A tyrosine on a strand, just ahead of a serine-proline-alanine-glycine loop, is the landmark of this site on a DUF1934 domain-containing protein from Staphylococcaceae. The site is built mostly from strands, which mix aromatic and aliphatic side chains with polar ones, while its loops carry several aspartates. The binder is a nanobody, with binding loops CDR1, CDR2 and CDR3.

Target sequence: MDKKETMYRINQVVDMNGERKRYEQTVTAEVLERKDRYLRYTEQLDDYEIDVVMRVGDDFIKIQRRGIINMNFHFQQGETTDTFYESPAGKHHFRINTIVLDIGEVAIEIRYELYDHNGKLGDYHYKIRKVG

Starting nanobody sequence: QVQLVETGGGLVQPGGSLKLSCAASGSNLYGKPVGWYRQAPGKQRELVATMFFGGNAYSEDSVKGRFTISRDNAKNTVYLQMNSLKPEDTAVYYCNAGNPFITGERYWGQGTQVTVSS

Modelled complex:
Amino acid sequence: MDKKETMYRINQVVDMNGERKRYEQTVTAEVLERKDRYLRYTEQLDDYEIDVVMRVGDDFIKIQRRGIINMNFHFQQGETTDTFYESPAGKHHFRINTIVLDIGEVAIEIRYELYDHNGKLGDYHYKIRKVG
Amino acid sequence: QVQLVETGGGLVQPGGSLKLSCAASGSNLYGKPVGWYRQAPGKQRELVATMFFGGNAYSEDSVKGRFTISRDNAKNTVYLQMNSLKPEDTAVYYCNAGNPFITGERYWGQGTQVTVSS
């Protein structure tokens, strides 16, 4: 069975520590449509590859990142969810408060806040859009 | 424009100590994971020590008990205290900083040479 691949552009805006940073990358994802839509792709973190699976439901997004770090995101409109960041330094607990979740056919937009046990770490704007 | 600059490397005898510094400009390191990596000739770059939010630190088994990572947020600087140095610690040492939730964006310094030799 031949691999079916679609290109996506990912844009992120991060407001953290009084600084705003913008990031852009293009990924080629394997797309599988069932009850939910699944996107599988890889990301580069330093010299490491991170395997990513994004599950797009009707009203939620789940992202699993695996490699030298392991993370699971769960975005649900108006919900605060738990996320654990696993790395060689250990397991760290964060919370994600999803402010906006806009799921479309060609684009997904997520605005969320990130927290640790000390309080708010930053504001994130994540957008992924099909190229072409 | 983000810059990380490592200093403090040099030649030291076995059993000696060095303290490496990594000064950051163009970005505030507060709230970001920081780490030290090293690359010996002919080898891949490897993690040495890292520090996460809240000051939790990790060191690889080969340097555990000898190397300590720390940070000074007021100076926007990360340190690596290296004690009981061995010839096997000879390498170029790099600091690294990044946001764990930002795909594909990490900052690296130019490196500082540490040579442990009689």

Every structure and effect described here comes from computational prediction, and nothing has been measured in a laboratory. Residues are numbered sequentially along each chain, not by an antibody convention. Each design makes one or more substitutions in the best nanobody so far, called the parent, and is compared with it.

The first design changes Glu105 to Asp in CDR3. The starting nanobody cannot be placed reliably on the target, so the glutamate has no contacts to describe. The substitution is predicted to strengthen binding, and this design becomes the parent. Asp105 lies against the target's Tyr23 and forms a hydrogen bond with it. Since the charge is unchanged, the likely advantage is geometric: a shorter side chain may hold the carboxylate at a more suitable distance.

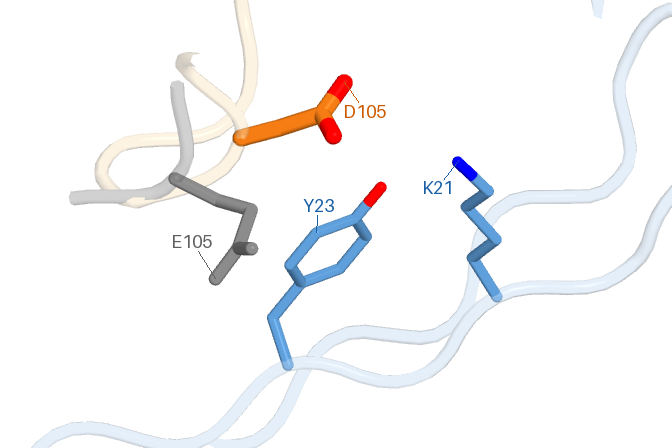
Glu105 to Asp beside the target's Lys21 and Tyr23, with the old side chain in gray, the new one in orange and target residues in blue. The close-ups each come from a single predicted structure, whose polar contacts are dashed; the description keeps to bonds found in a majority of the models.

Next door in CDR3, Gly104 to Met adds a side chain where the parent only grazes the target's Tyr23. The modelled interaction is about as strong as before, and the parent keeps its glycine. Met104 rests on target residues Tyr23, Glu24 and Gln25. Added contact need not bring a gain, perhaps because this largely polar patch offers little reward for immobilizing a flexible hydrophobic chain.

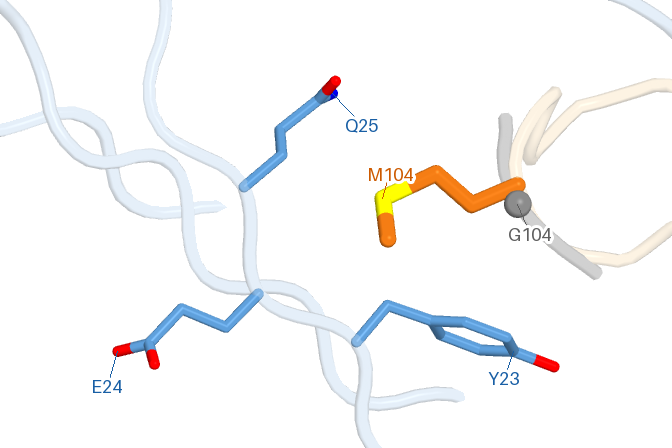
Gly104 to Met, with the target's Tyr23, Glu24 and Gln25.

Tyr107 to Asn replaces a CDR3 ring that brushes the target's Lys21 and Tyr23. The substitution is predicted to be harmless but no help, so it is not carried forward. Asn107 makes no lasting contact with the target, which suggests that the ring contributes little.

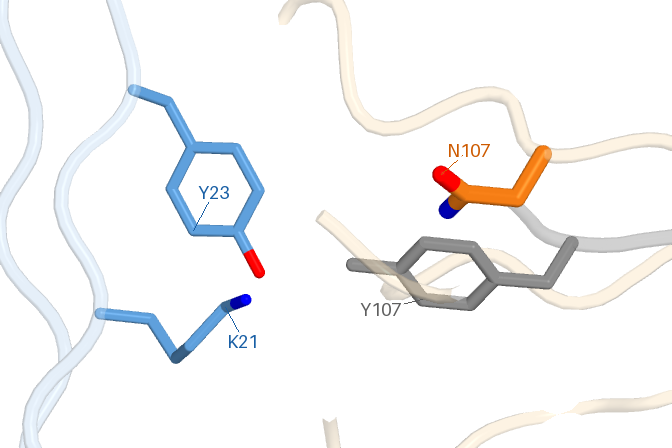
Tyr107 to Asn, with the target's Lys21 and Tyr23.

Two CDR3 substitutions come together in Pro100 to Met and Thr103 to Pro. In the parent, Pro100 sits against the target's Tyr85, while Thr103 touches and hydrogen-bonds to the target's Glu43. This design is expected to be a stronger binder, and both substitutions are kept.

Met100 reaches the target's Leu45 as well as Tyr85, and Pro103 stays against Glu43 without the hydrogen bond. The target's Asp46 trades a hydrogen bond with the binder's Trp108 for bonds with Tyr37 and Asn96, and the binder's Asn28 gains a backbone hydrogen bond to the target's Asn17. Methionine may fill hydrophobic space while proline stiffens the loop, but this comparison cannot separate their effects.

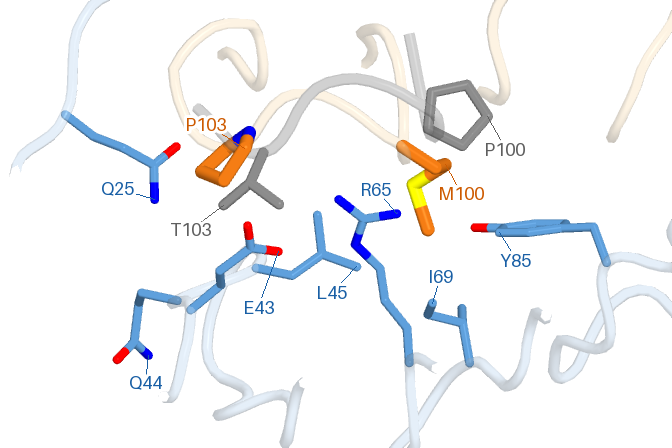
Pro100 to Met and Thr103 to Pro, with target residues including Glu43, Leu45 and Tyr85.

In CDR1, Pro33 to Asp alters a residue that has no consistent contact with the target. The modelled interaction gets weaker, and the proline stays. Asp33 just reaches the target's Tyr85, while the binder's Asn28 and Tyr30 lose their backbone hydrogen bonds to the target's Asn17, and Asn28 no longer lies against it. Proline restricts backbone rotation, so it probably helps by holding its neighbors in position.

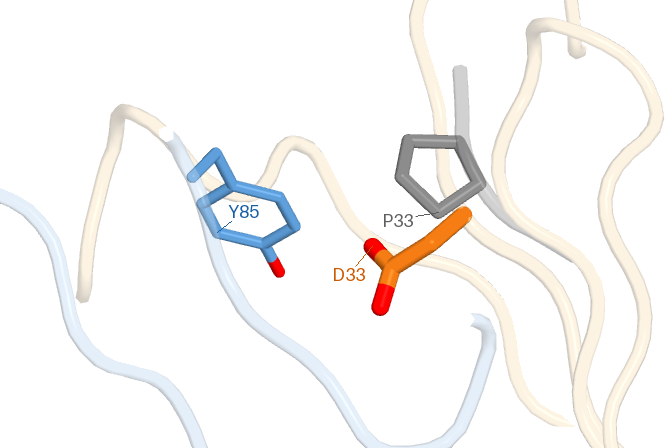
Pro33 to Asp, with the target's Tyr85.

Phe52 to Ile changes a CDR2 residue whose ring lies on the target's Tyr85 and Ala89. The result is a better predicted binder and becomes the parent. Ile52 keeps those partners and adds the target's Gly90. The binder's Phe53 now settles against target residues Tyr85 and His92, with a backbone hydrogen bond to the histidine. A more compact hydrophobic side chain seems to let this stretch of CDR2 fit more closely.

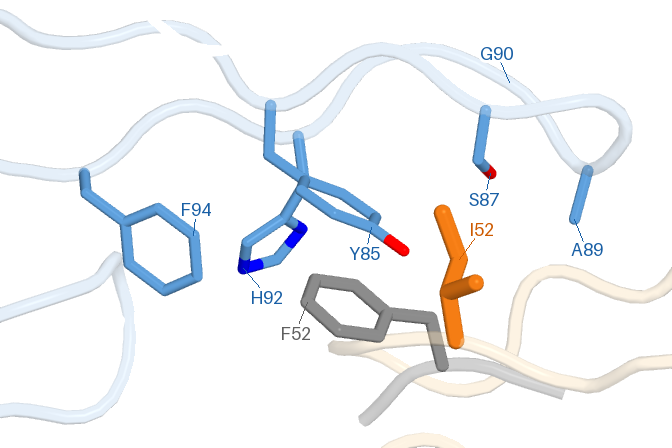
Phe52 to Ile, with target residues including Tyr85, Ala89, Gly90 and His92.

At the same position, Ile52 to Ser puts a small polar residue where isoleucine meets the target's Tyr85, Ala89 and Gly90. This is predicted to weaken binding greatly, so Ile52 remains. The nanobody no longer has a dependable placement on the target. Serine presumably lacks the nonpolar bulk needed to cover this patch.

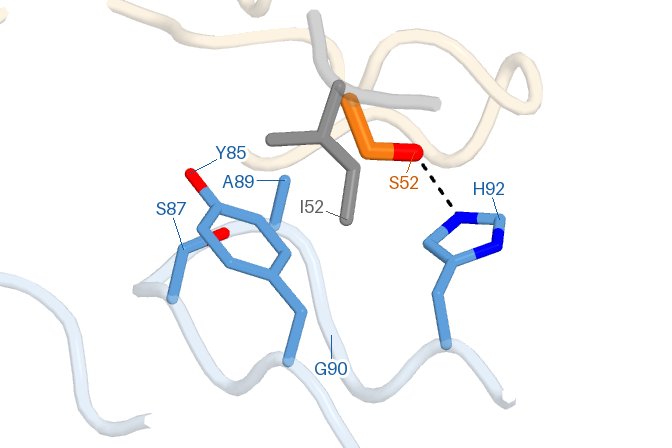
Ile52 to Ser, with target residues including Tyr85, Ala89 and Gly90.

Met100 to Pro restores the original CDR3 residue while leaving Pro103 in place. In the current parent, the methionine touches the target's Leu45, Ile69 and Tyr85. The design is a poorer predicted binder and is set aside.

Of those partners, Pro100 retains only Tyr85, though it adds a backbone hydrogen bond to the target's Arg65. CDR1 also changes: Pro33 now meets the target's Tyr85, but Ser27, Asn28 and Lys32 lose interactions with the target's Glu19, Asn17 and Met16, respectively. This reversal isolates one half of the earlier pair and suggests that methionine's reach is useful in itself. The value of Pro103 remains unknown.

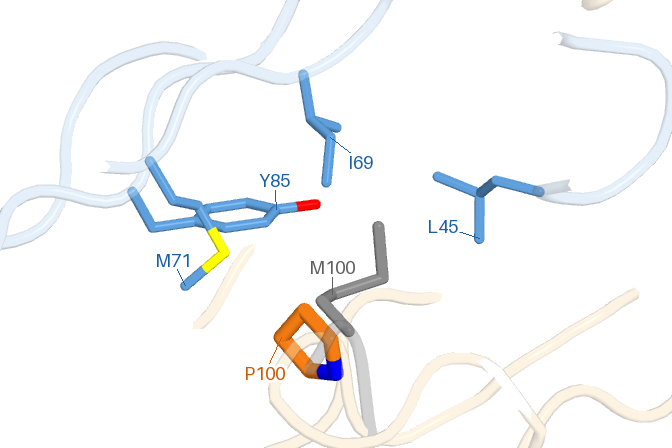
Met100 to Pro, with the target's Leu45, Ile69, Met71 and Tyr85.

Thr50 to Asn affects a CDR2 residue in faint contact with the target's Ala89. The substitution is predicted to be harmful and is dropped. Asn50 touches Ala89 just as lightly, but the binder's framework residue Tyr37 comes away from the target's Tyr48. The cost may therefore be indirect, with the branched threonine supporting the nanobody's own surface.

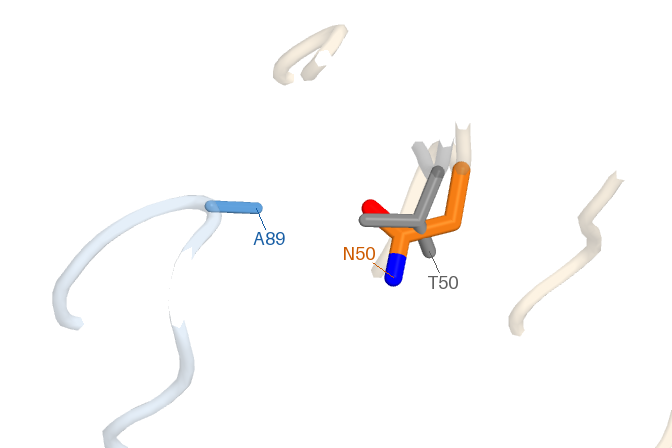
Thr50 to Asn, with the target's Ala89.

The next design combines Phe53 to Gln in CDR2 with Ile102 to Met in CDR3. Phe53 lies against the target's Tyr85, His92 and Phe94 and has a backbone hydrogen bond to His92, while Ile102 contacts the target's Gln12, Val14, Tyr23 and Tyr124. The modelled interaction gets much weaker, and neither substitution is kept.

Gln53 merely skims the target's Asp116, and Met102 loses Tyr124 while keeping the other partners. The binder's Met100 also shifts from the target's Leu45 to Phe94. Lost hydrophobic contact at position 53 is a plausible cause, although either substitution could contribute.

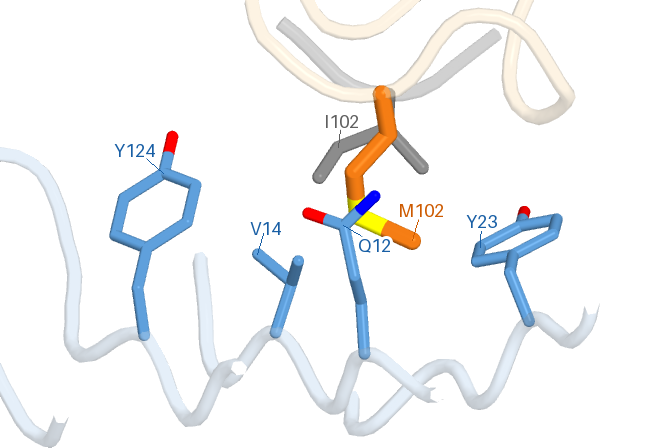
Ile102 to Met, with the target's Gln12, Val14, Tyr23 and Tyr124.

Asn56 to Ser shortens a CDR2 side chain at the fringe of the target's Ala89 and Lys91. Predicted binding is essentially unchanged, and the parent stands. Ser56 keeps a light touch on Ala89 alone, so a smaller neutral polar residue appears to serve equally well.

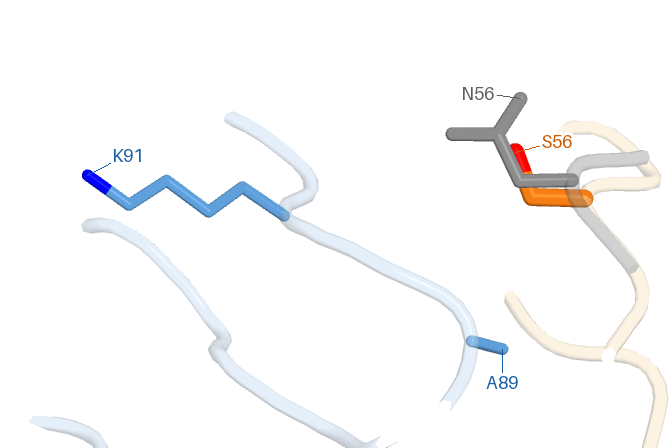
Asn56 to Ser, with the target's Ala89 and Lys91.

Gly26 to Leu in CDR1 is paired with Asn96 to Thr in CDR3. The glycine is in marginal contact with the target's Lys21, and the asparagine hydrogen-bonds to the target's Asp46. This design is expected to be a far weaker binder and is discarded. No reliable complex emerges, so there are no new contacts to inspect. Threonine may fail to reach Asp46, or leucine may disfavor a backbone shape that glycine allows; the pair cannot tell us which.

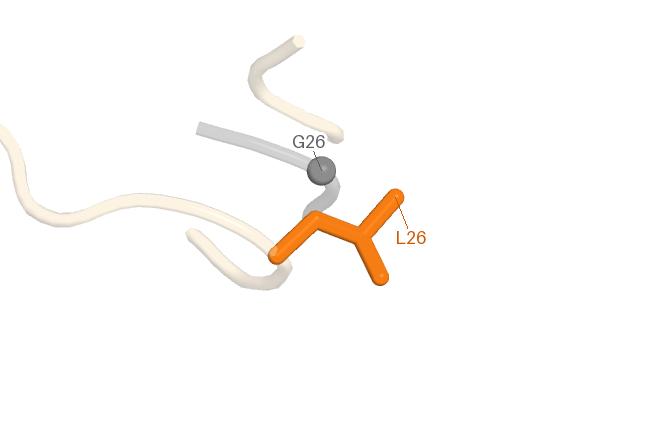
Gly26 to Leu, with no target residue near enough to be drawn.

Phe101 to Arg replaces a CDR3 ring that sits among the target's Met71, Phe73, Leu114 and Tyr124. The substitution is predicted to be very harmful, and Phe101 is retained. With arginine, the nanobody's position on the target becomes uncertain. Burying a charge means stripping away its water, and this mostly hydrophobic pocket probably offers too little in return.

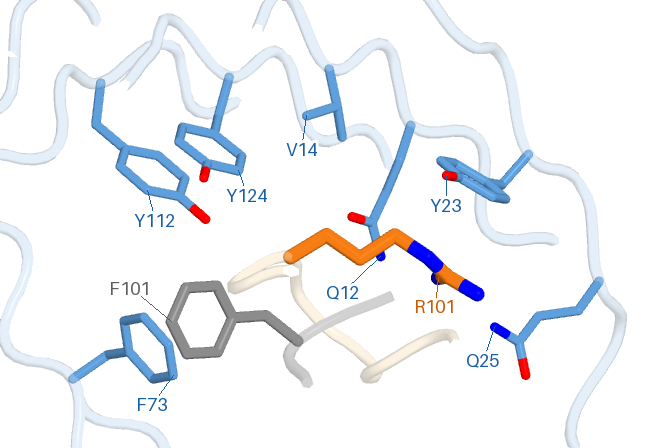
Phe101 to Arg, with target residues including Phe73, Tyr112 and Tyr124.

Ile52 to Thr and Ile102 to Gln introduce polar groups into CDR2 and CDR3. In the parent, Ile52 covers the target's Tyr85, Ala89 and Gly90, and Ile102 covers its Gln12, Val14, Tyr23 and Tyr124. The design is a much poorer predicted binder, so both isoleucines stay. It yields no trustworthy bound arrangement. Reduced hydrophobic contact is the likely reason, but this design alone cannot say at which position.

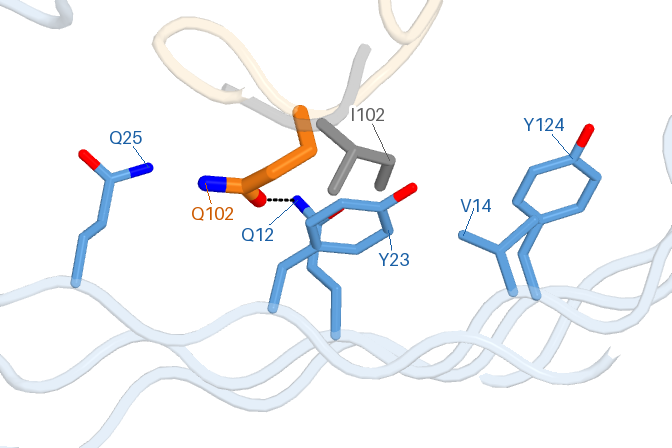
Ile102 to Gln, with target residues including Gln12, Val14, Tyr23 and Tyr124.

Asn56 to Asp gives a negative charge to the CDR2 residue that grazes the target's Ala89 and Lys91. It is predicted to weaken binding and is not adopted. Asp56 lightly touches the target's Ala89 and His92, and the binder's Phe53 loses its backbone hydrogen bond to His92. Because serine is tolerated here and aspartate is shaped much like asparagine, the charge is the likeliest culprit.

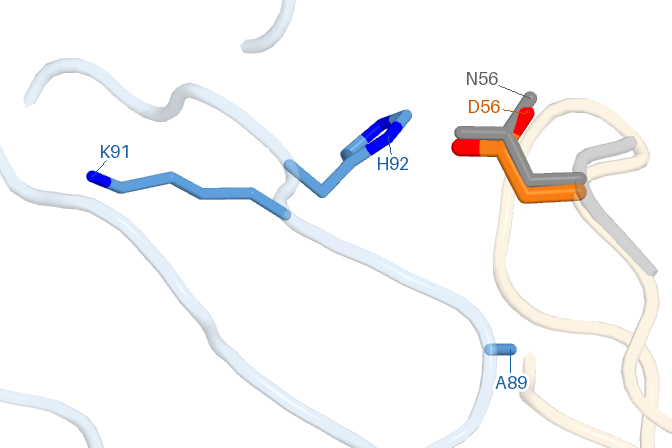
Asn56 to Asp, with the target's Ala89, Lys91 and His92.

Phe53 to Leu exchanges an aromatic CDR2 side chain for an aliphatic one. The phenylalanine rests on the target's Tyr85, His92 and Phe94, with its backbone hydrogen bond to His92. The modelled interaction gets stronger, and this design becomes the parent.

Leu53 preserves both the bond and the contact with His92, but trades Tyr85 and Phe94 for the target's Asp116 and Leu121. The binder's Met100 moves from the target's Leu45 to Phe94, and the binder's Tyr37 loses its hydrogen bond to the target's Asp46. Leucine may fit beside Leu121 better than a ring does, while supplying the nonpolar surface that glutamine lacks.

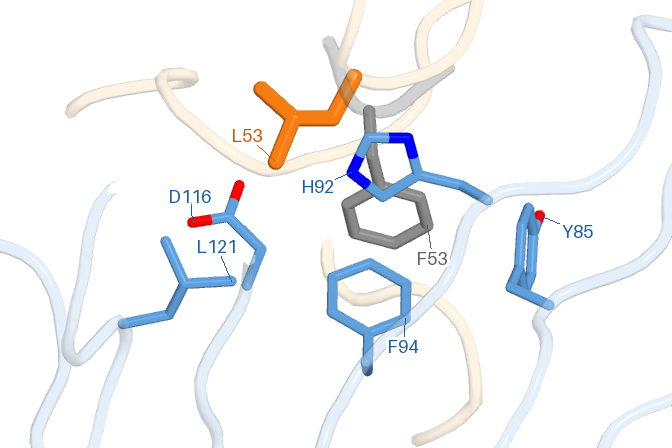
Phe53 to Leu, with the target's Tyr85, His92, Phe94, Asp116 and Leu121.

Ile52 to Thr now appears on its own, in a parent whose isoleucine contacts the target's Tyr85 and Ala89. The design is expected to be a much weaker binder, and Ile52 is kept. The complex can no longer be modelled with confidence. Threonine is branched like isoleucine but smaller and more polar, which points to nonpolar bulk as the requirement. This substitution could also account for the outcome of its earlier pairing, leaving the effect of Ile102 to Gln unresolved.

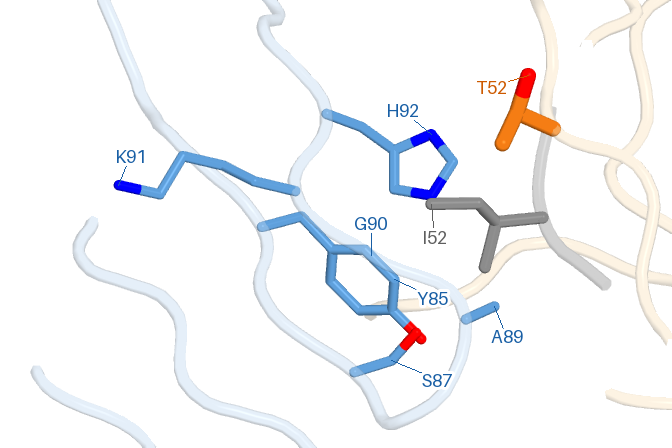
Ile52 to Thr, with target residues including Tyr85, Ala89 and Gly90.

The best design overall carries Phe52 to Ile, Phe53 to Leu, Pro100 to Met, Thr103 to Pro and Glu105 to Asp. It is a far better predicted binder than the starting nanobody, although its interface is modelled with only moderate confidence.

Final nanobody sequence: QVQLVETGGGLVQPGGSLKLSCAASGSNLYGKPVGWYRQAPGKQRELVATMILGGNAYSEDSVKGRFTISRDNAKNTVYLQMNSLKPEDTAVYYCNAGNMFIPGDRYWGQGTQVTVSS

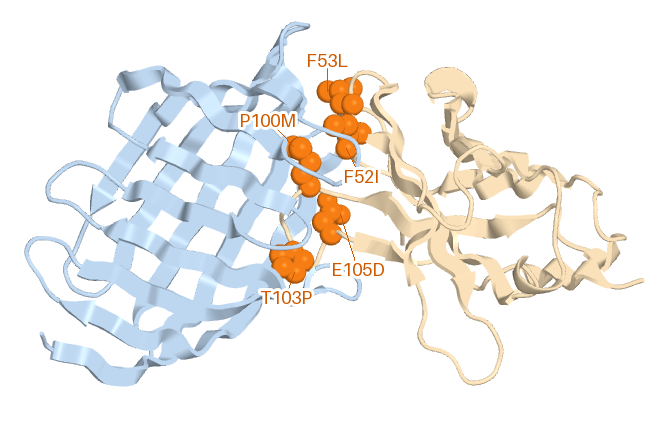
The whole final complex, with the target in pale blue, the binder in pale orange and the side chains that differ from the start as orange spheres.

Against this target, the predictions favor a hydrophobic center supplied by CDR2 and CDR3. In CDR2, they prefer aliphatic side chains to phenylalanine: isoleucine at 52 against the target's Tyr85 and Ala89, and leucine at 53 against its His92, Asp116 and Leu121. In CDR3, they favor methionine at 100, reaching the target's Met71, Tyr85 and Phe94, and phenylalanine at 101, among its Arg65, Met71, Phe73 and Tyr124. The binder's Ile102 extends this surface over the target's Val14, Tyr23 and Tyr124, though it is never varied alone.

Around that center, the favored design places polar partners. Its short, acidic Asp105 hydrogen-bonds to the target's Tyr23 and forms a salt bridge with Lys21. The target's Asp46 is met by the binder's Asn96 and Arg106, and the target's Asp47 by the framework's Arg45. CDR1 adds hydrogen bonds to the target's Asn17, Glu19 and Lys21, apparently with support from the binder's Pro33.

The predictions argue most strongly against small polar residues at binder position 52 and arginine at 101. They also disfavor aspartate at 33 or 56, asparagine at 50 and proline at 100. Gly26 to Leu with Asn96 to Thr, and Phe53 to Gln with Ile102 to Met, are strongly disfavored as pairs. The substitutions tried at 104 and 107 make little predicted difference, so the priority is the fit of the central hydrophobic side chains, with the polar contacts around them preserved.